The target is a bacterial protein with a glyoxalase/fosfomycin resistance/dioxygenase domain. The site is a sheet face bearing aromatic and methionine side chains, bordered by a short helical stretch and loops. The binder is a helical minibinder of 92 residues. All structures and outcomes here are computed, and none comes from an experiment.

Target sequence: MRIIPYLTFNGNCKEAFALYKDVLGGELFSMSFAEAPEETGMPKDNDLILHACLTVDDFSLMASDCPPGQPYRKPQGVSVSLNVDSVAEAERLFNGLSAGGSVLMPLAKTFWAERFAMFEDRFGIAWMVNCEGAK

Starting binder: SRERARALRREIDEGLDEVEDLYREVSRLLRARGEQALAYDVAKAFYRALHEVYRAVRRSSRGDVEGLEEALVQLRDMRRDLEEILRELRSQ

Computed backbone of the complex, before any changes:
């Protein structure tokens, strides 16, 4: 069994997953509507993503852009948590993902974690960065 | 063995061709009937499943056929599902 978040974007999935690959690393698979067979009815001069998957180690994020003519609903009440082993890595992840977004809790020491942050990136995806540190 | 892995890769290549052909026909019929929203859902499901085949193949190591066998199971499931959809569309 694998639990995999599947995200929906409003036309910017390609840009979002390019950022996520740059910051998180891993291997990116994508299929655009333009690359799909003509029977999907998509114009060939767009960047809309039909399916994307970023795999980091044994974990994946999946996504698509909202198809044309369908309503878009921004994700709410969900966050992707990045648990890391070092402060340097926590800082790199927070700085990379939070740029241009909205920070709810800036990266700082808490009583339960050496570093913790809560924020929304510029694409509307909510994240947590958590570094437990030494005991 | 290497020889078993080569045979499995040939079966995977054939299976990929088969599911692509079935998907194109299903998508064509859905579009012809004006069922665009369903055509998008089928397309998303197809390319997600196709990527799972690639992922299973990549997890195989040289001489290790477990990922290749998993990919074949996935392809057989995709073929069965697409054939069922196609039968339903042709019966309408």
């Amino acid at each position: 069994m694998r639990i995999i978040p599947y995200l929906t974007f409003n036309g910017n999935c390609k840009e979002a997953f390019a950022l996520y690959k740059d910051v998180l690393g891993g291997e990116l698979f994508s299929m655009s509507f333009a690359e799909a067979p003509e029977e999907t009815g998509m114009p060939k001069d767009n960047d809309l993503i039909l399916h994307a998957c970023l795999t980091v180690d044994d974990f994946s994020l999946m996504a698509s852009d909202c198809p044309p003519g369908q309503p878009y609903r921004k994700p709410q009440g969900v966050s992707v948590s990045l648990n890391v082993d070092s402060v340097a890595e926590a800082e790199r992840l927070f700085n990379g993902l939070s740029a241009g977004g909205s920070v709810l809790m800036p990266l700082a020491k808490t009583f339960w974690a050496e570093r913790f942050a809560m924020f929304e990136d510029r694409f509307g995806i909510a994240w947590m960065v958590n570094c437990e540190g030494a005991k | 063995s290497r020889e078993r892995a080569r045979a499995l890769r040939r079966e995977i290549d054939e299976g990929l061709d088969e599911v692509e052909d079935l998907y194109r026909e299903v998508s064509r019929l859905l579009r012809a009937r004006g069922e665009q929203a369903l055509a998008y859902d089928v397309a998303k499901a197809f390319y997600r499943a196709l990527h799972e085949v690639y992922r299973a193949v990549r997890r195989s190591s040289r001489g290790d056929v477990e990922g290749l066998e998993e990919a074949l199971v996935q392809l057989r499931d995709m073929r069965r599902d697409l054939e069922e959809i196609l039968r339903e569309l042709r019966s309408q």

Initially, the binder's second helix lies across the sheet, while its first reaches target E39. Each design is compared with the parent sequence, meaning the best so far.

S27A ranks better and is carried forward. This first-helix position trades the serine's contact with target E39 for one with T40, and binder Y23 and R24 now reach T40 and P37, respectively. A small nonpolar side chain probably lets the helix settle against this edge.

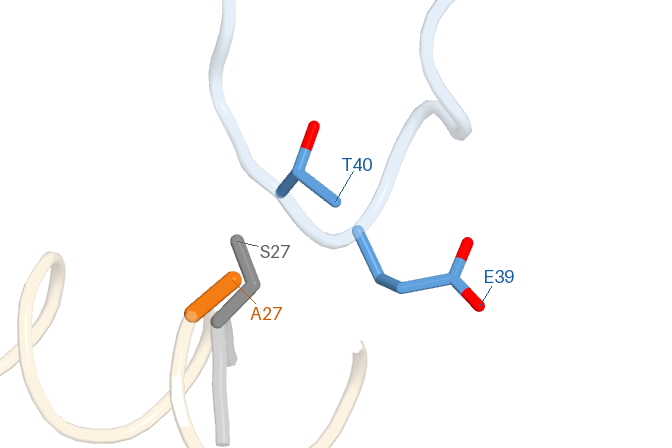
S27A beside target E39 and T40, with the old side chain gray, the new one orange and target residues blue. In every panel, a dashed line is a polar contact in that particular model; the text goes by what most predictions agree on, which may be fewer bonds.

A43I+K44W ranks far worse, with no reliable binding mode predicted. In the parent's second helix, A43 meets target M42 and L50, and K44 meets Y6. The added bulk may not fit, though either substitution could be responsible.

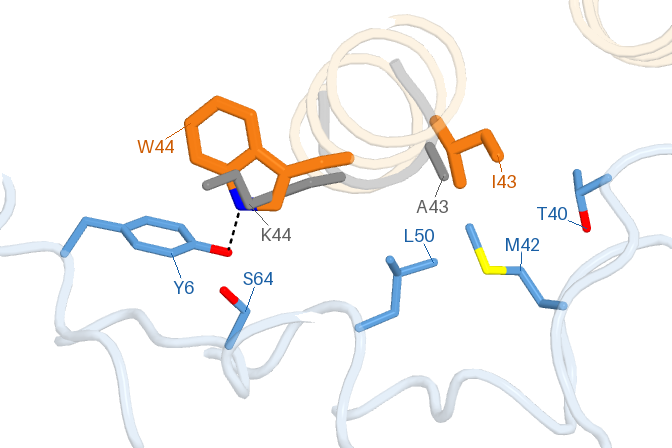
A43I+K44W with target Y6, M42 and L50.

A27S+R48M is computed to be strongly unfavorable. The restored serine hydrogen-bonds to the backbone of target E39, while binder R24 loses P37. In the second helix, methionine keeps the arginine's contacts with target Y6, H51 and M62. Undoing the alanine plausibly contributes, but the methionine's share is unclear.

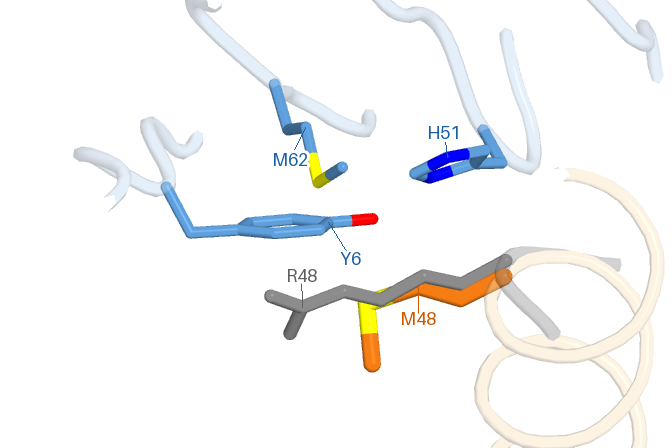
R48M with target Y6, H51 and M62.

R59K is predicted to be neutral, so the parent stays. Neither side chain makes a lasting target contact from this second-helix position, and the charge is conserved.

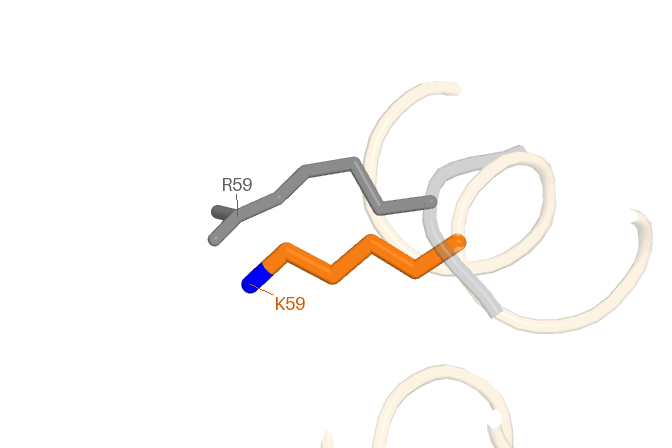
R59K, with no target residue near enough to draw.

Y40S+Y47F ranks much worse and leaves the binder's placement uncertain. Both tyrosines project from the second helix, Y40 against target F33, M42, P67 and P68, and Y47 against M31 and L50. Losing the ring at 40 seems the larger disruption, but the hydroxyl at 47 goes with it.

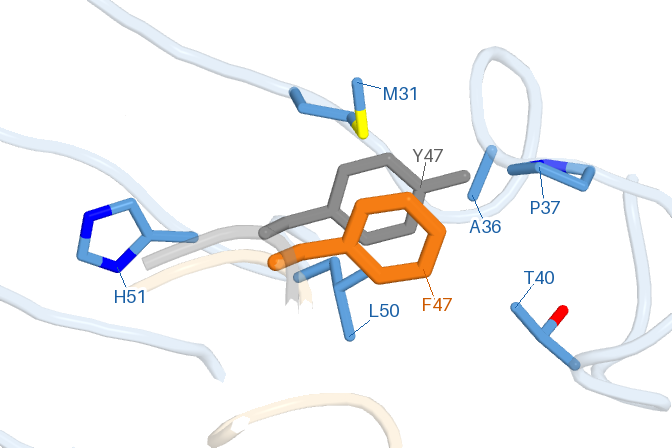
Y47F with target M31, P37 and L50.

E52W is expected to be a weaker binder. The second-helix glutamate forms a salt bridge with target R2, and tryptophan finds no steady contact in its place. Charge pairing appears more useful here than hydrophobic area.

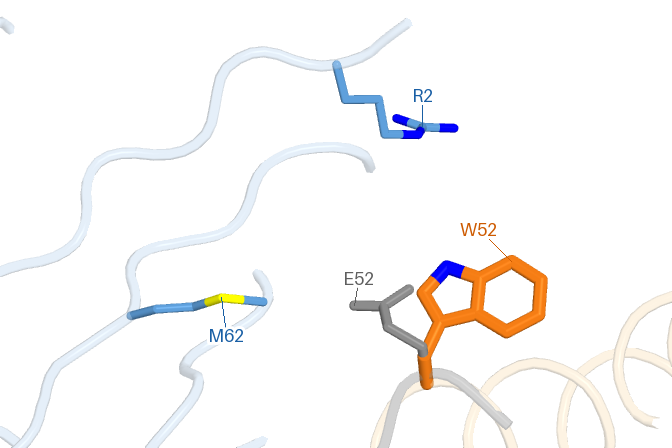
E52W with target R2 and M62.

R48S is predicted to be deleterious. Serine still touches target H51 but loses Y6 and M62, suggesting that the arginine's long aliphatic stem helps cover the sheet.

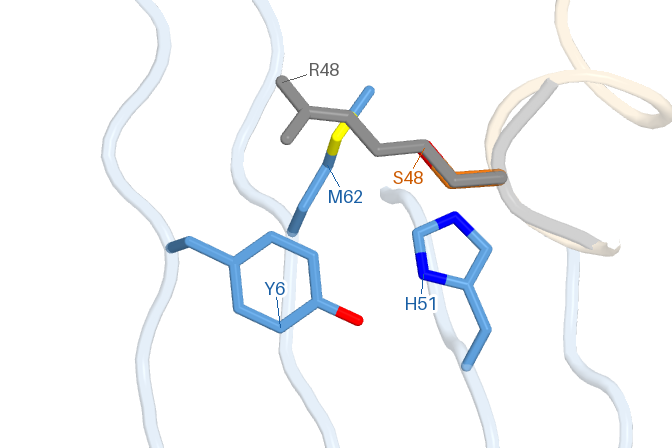
R48S with target Y6, H51 and M62.

R31I+R48Y ranks level with the parent and is not kept. Isoleucine preserves the first helix's contact with target G41, and tyrosine reaches Y6, H51 and M62 as arginine does. Unless the effects cancel, neither position requires a positive charge.

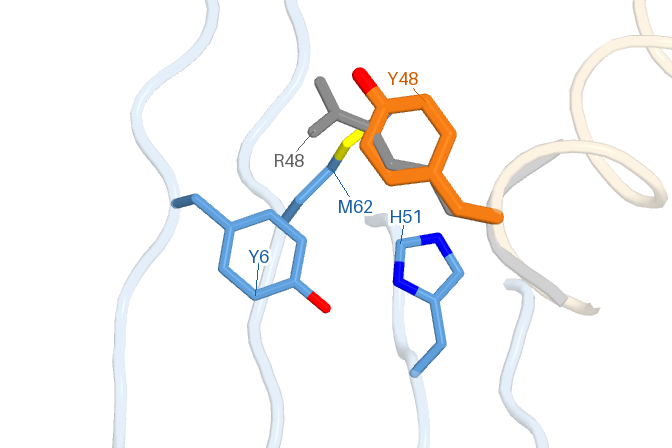
R48Y with target Y6, H51 and M62.

A27E ranks worse. Glutamate still meets target T40, and binder R31 gains a hydrogen bond to that residue's backbone. A larger, charged group near the acidic target E38 and E39 may be the cost, consistent with alanine also outranking polar serine.

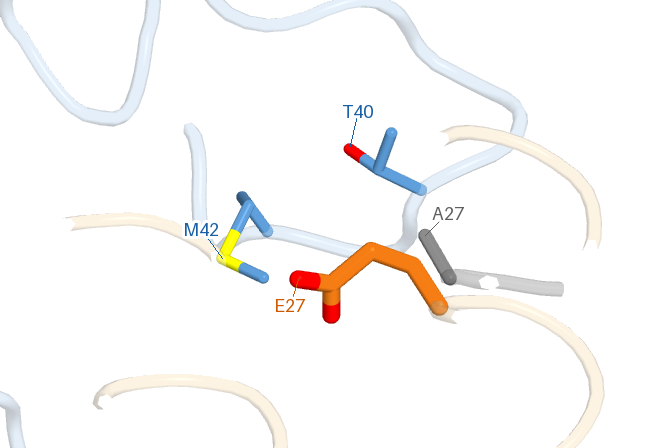
A27E with target T40 and M42.

Binder H51W is computed to be unfavorable. From the second helix, tryptophan keeps the histidine's contacts with target F29 and C53 and adds M62. The contacts alone do not explain the loss, though the larger ring may crowd the sheet.

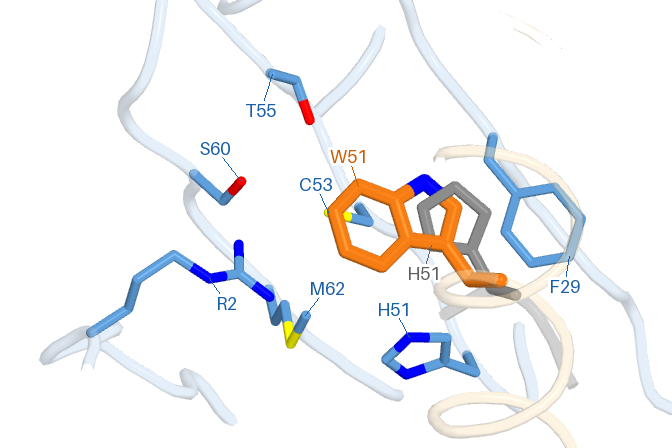
Binder H51W with target F29, C53 and M62.

A39V+R48M is predicted to be beneficial and becomes the parent sequence. On the second helix, A39 only grazes target M42, whereas valine rests against T40. Methionine holds target Y6 and H51 but gives up M62. The first helix also engages further, with Y23 meeting target P37, R28 meeting E39, and R31 hydrogen-bonding to the E38 backbone. Since R48M also appears in a losing pair, valine is a plausible source of the gain, but it is never tested alone.

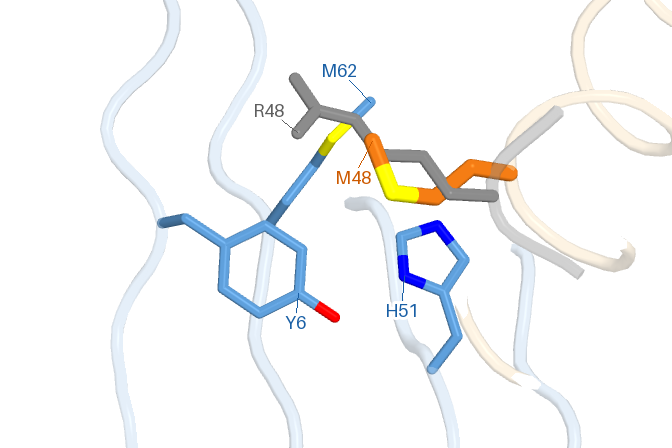
R48M with target Y6, H51 and M62.

Y40N+Y47E ranks worse. Asparagine retains target M42 but loses P67, glutamate keeps the tyrosine's contacts with M31, L50 and H51, and binder Y54 loses F29. Polar groups are probably poor replacements for rings over this largely hydrophobic surface.

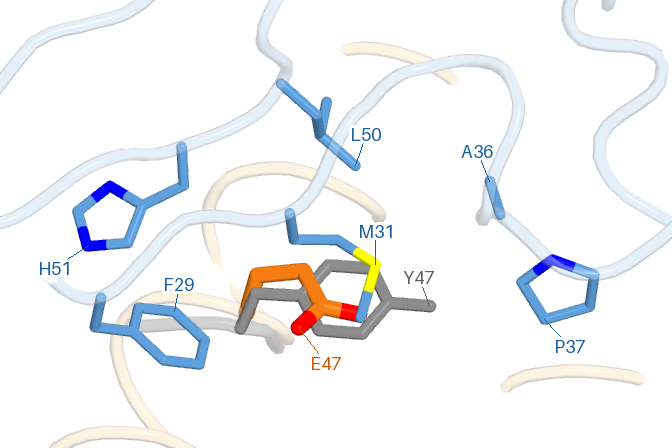
Y47E with target M31, L50 and H51.

A43W is expected to be a much weaker binder. Alanine here touches target L50, while tryptophan also reaches A36, P37 and M42, and binder Y23 loses P37. The ring probably wedges into a space suited to a methyl group, which would also fit the earlier result with isoleucine.

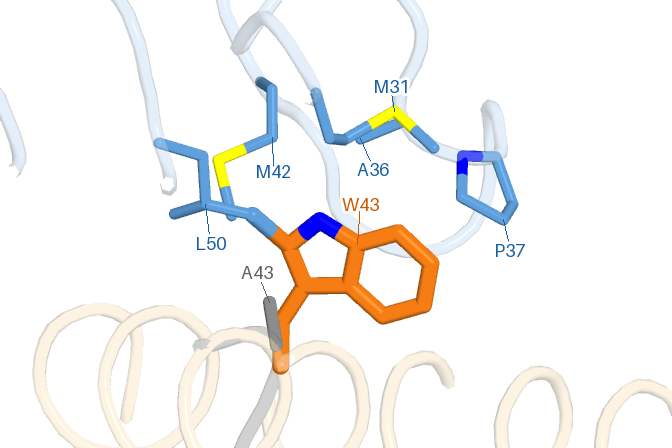
A43W with target A36, P37, M42 and L50.

Binder H51S+A56L ranks better, and both substitutions are retained. Serine keeps target F29 and C53 and adds a hydrogen bond to the target's H51. Binder Y47 and L50 now reach F29, and R55 touches R2, as though the second helix sits closer. Position 56 has no steady target contact before or after, so serine offers the clearer explanation, although leucine could help by stabilizing the binder.

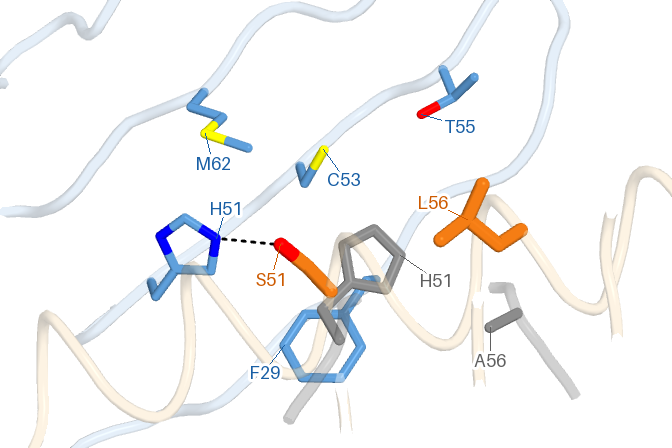
Binder H51S+A56L with target F29, H51 and C53.

With Y54L+R59K the ranking is essentially unchanged, and the parent stands. Leucine takes over the second-helix tyrosine's contact with target F29, and lysine forms a salt bridge with D58. That peripheral ion pair may be worth little, or may offset a cost at 54.

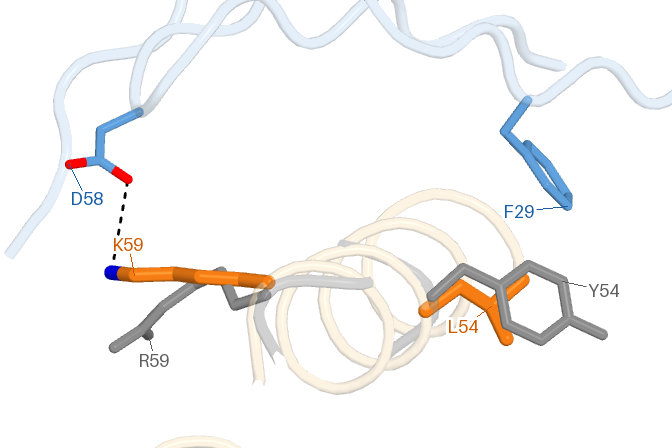
Y54L+R59K with target F29 and D58.

A49Q is computed to be neutral and is set aside. Neither residue at this second-helix position steadily engages the target, and the contact with target L50 passes from binder A43 to Y40 without evident consequence.

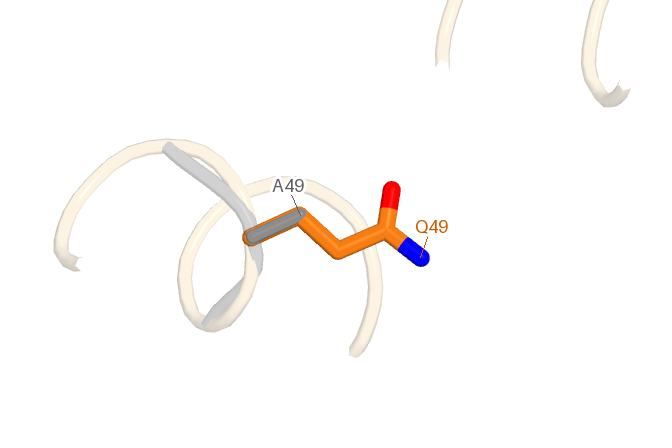
A49Q, with no target residue near enough to draw.

E14A+E66S ranks about the same, leaving the parent in place. These positions, in the first and third helices, have no persistent target contacts in either form, which probably explains the indifference.

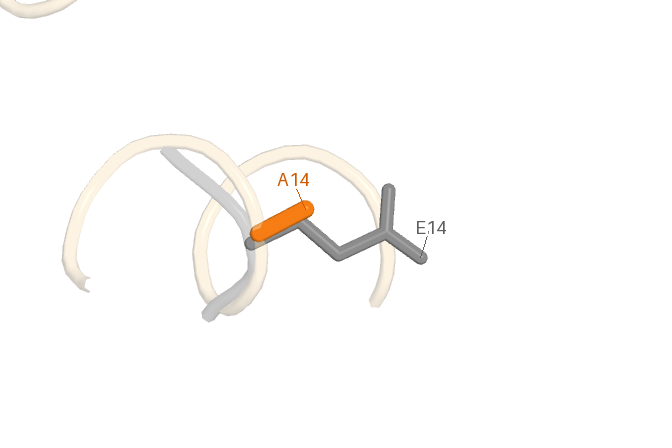
E14A, with no target residue near enough to draw.

The best design is S27A+A39V+R48M+H51S+A56L, which ranks far better than the start and has a confidently predicted interface.

Final binder: SRERARALRREIDEGLDEVEDLYREVARLLRARGEQALVYDVAKAFYMALSEVYRLVRRSSRGDVEGLEEALVQLRDMRRDLEEILRELRSQ

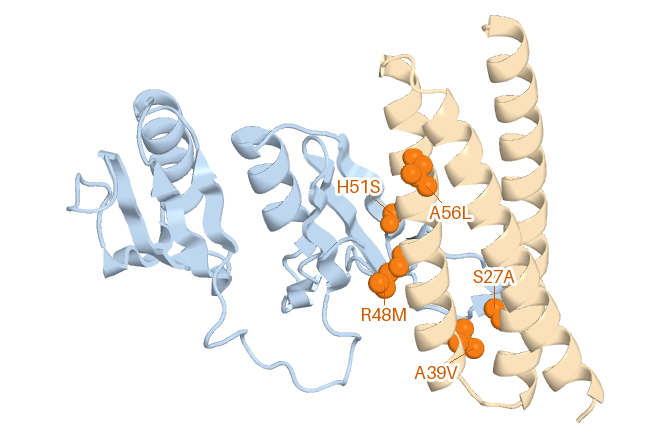
The final complex, with the target pale blue, the binder pale orange and side chains that differ from the start as orange spheres.

For this target, the predictions favor a helix laid closely across the sheet, with large and small side chains in the appropriate places. Binder Y40 covers target F33, M42 and P67, and Y47 covers F29, M31, L50 and H51. Both are best kept, although they are only ever replaced together. Position 48 wants a side chain long enough to reach target Y6, such as methionine, arginine or tyrosine, and E52 should keep its salt bridge to target R2.

Among these, small residues are favored: alanine at binder 43 against target L50, and serine at binder 51, in the company of L56, within hydrogen-bonding reach of target H51. Against target T40, the predictions favor alanine at 27 and, alongside M48, valine at 39. They argue against tryptophan at 43, 51 or 52, serine or glutamate at 27, and serine at 48, while the substitutions tried away from the interface mostly change little.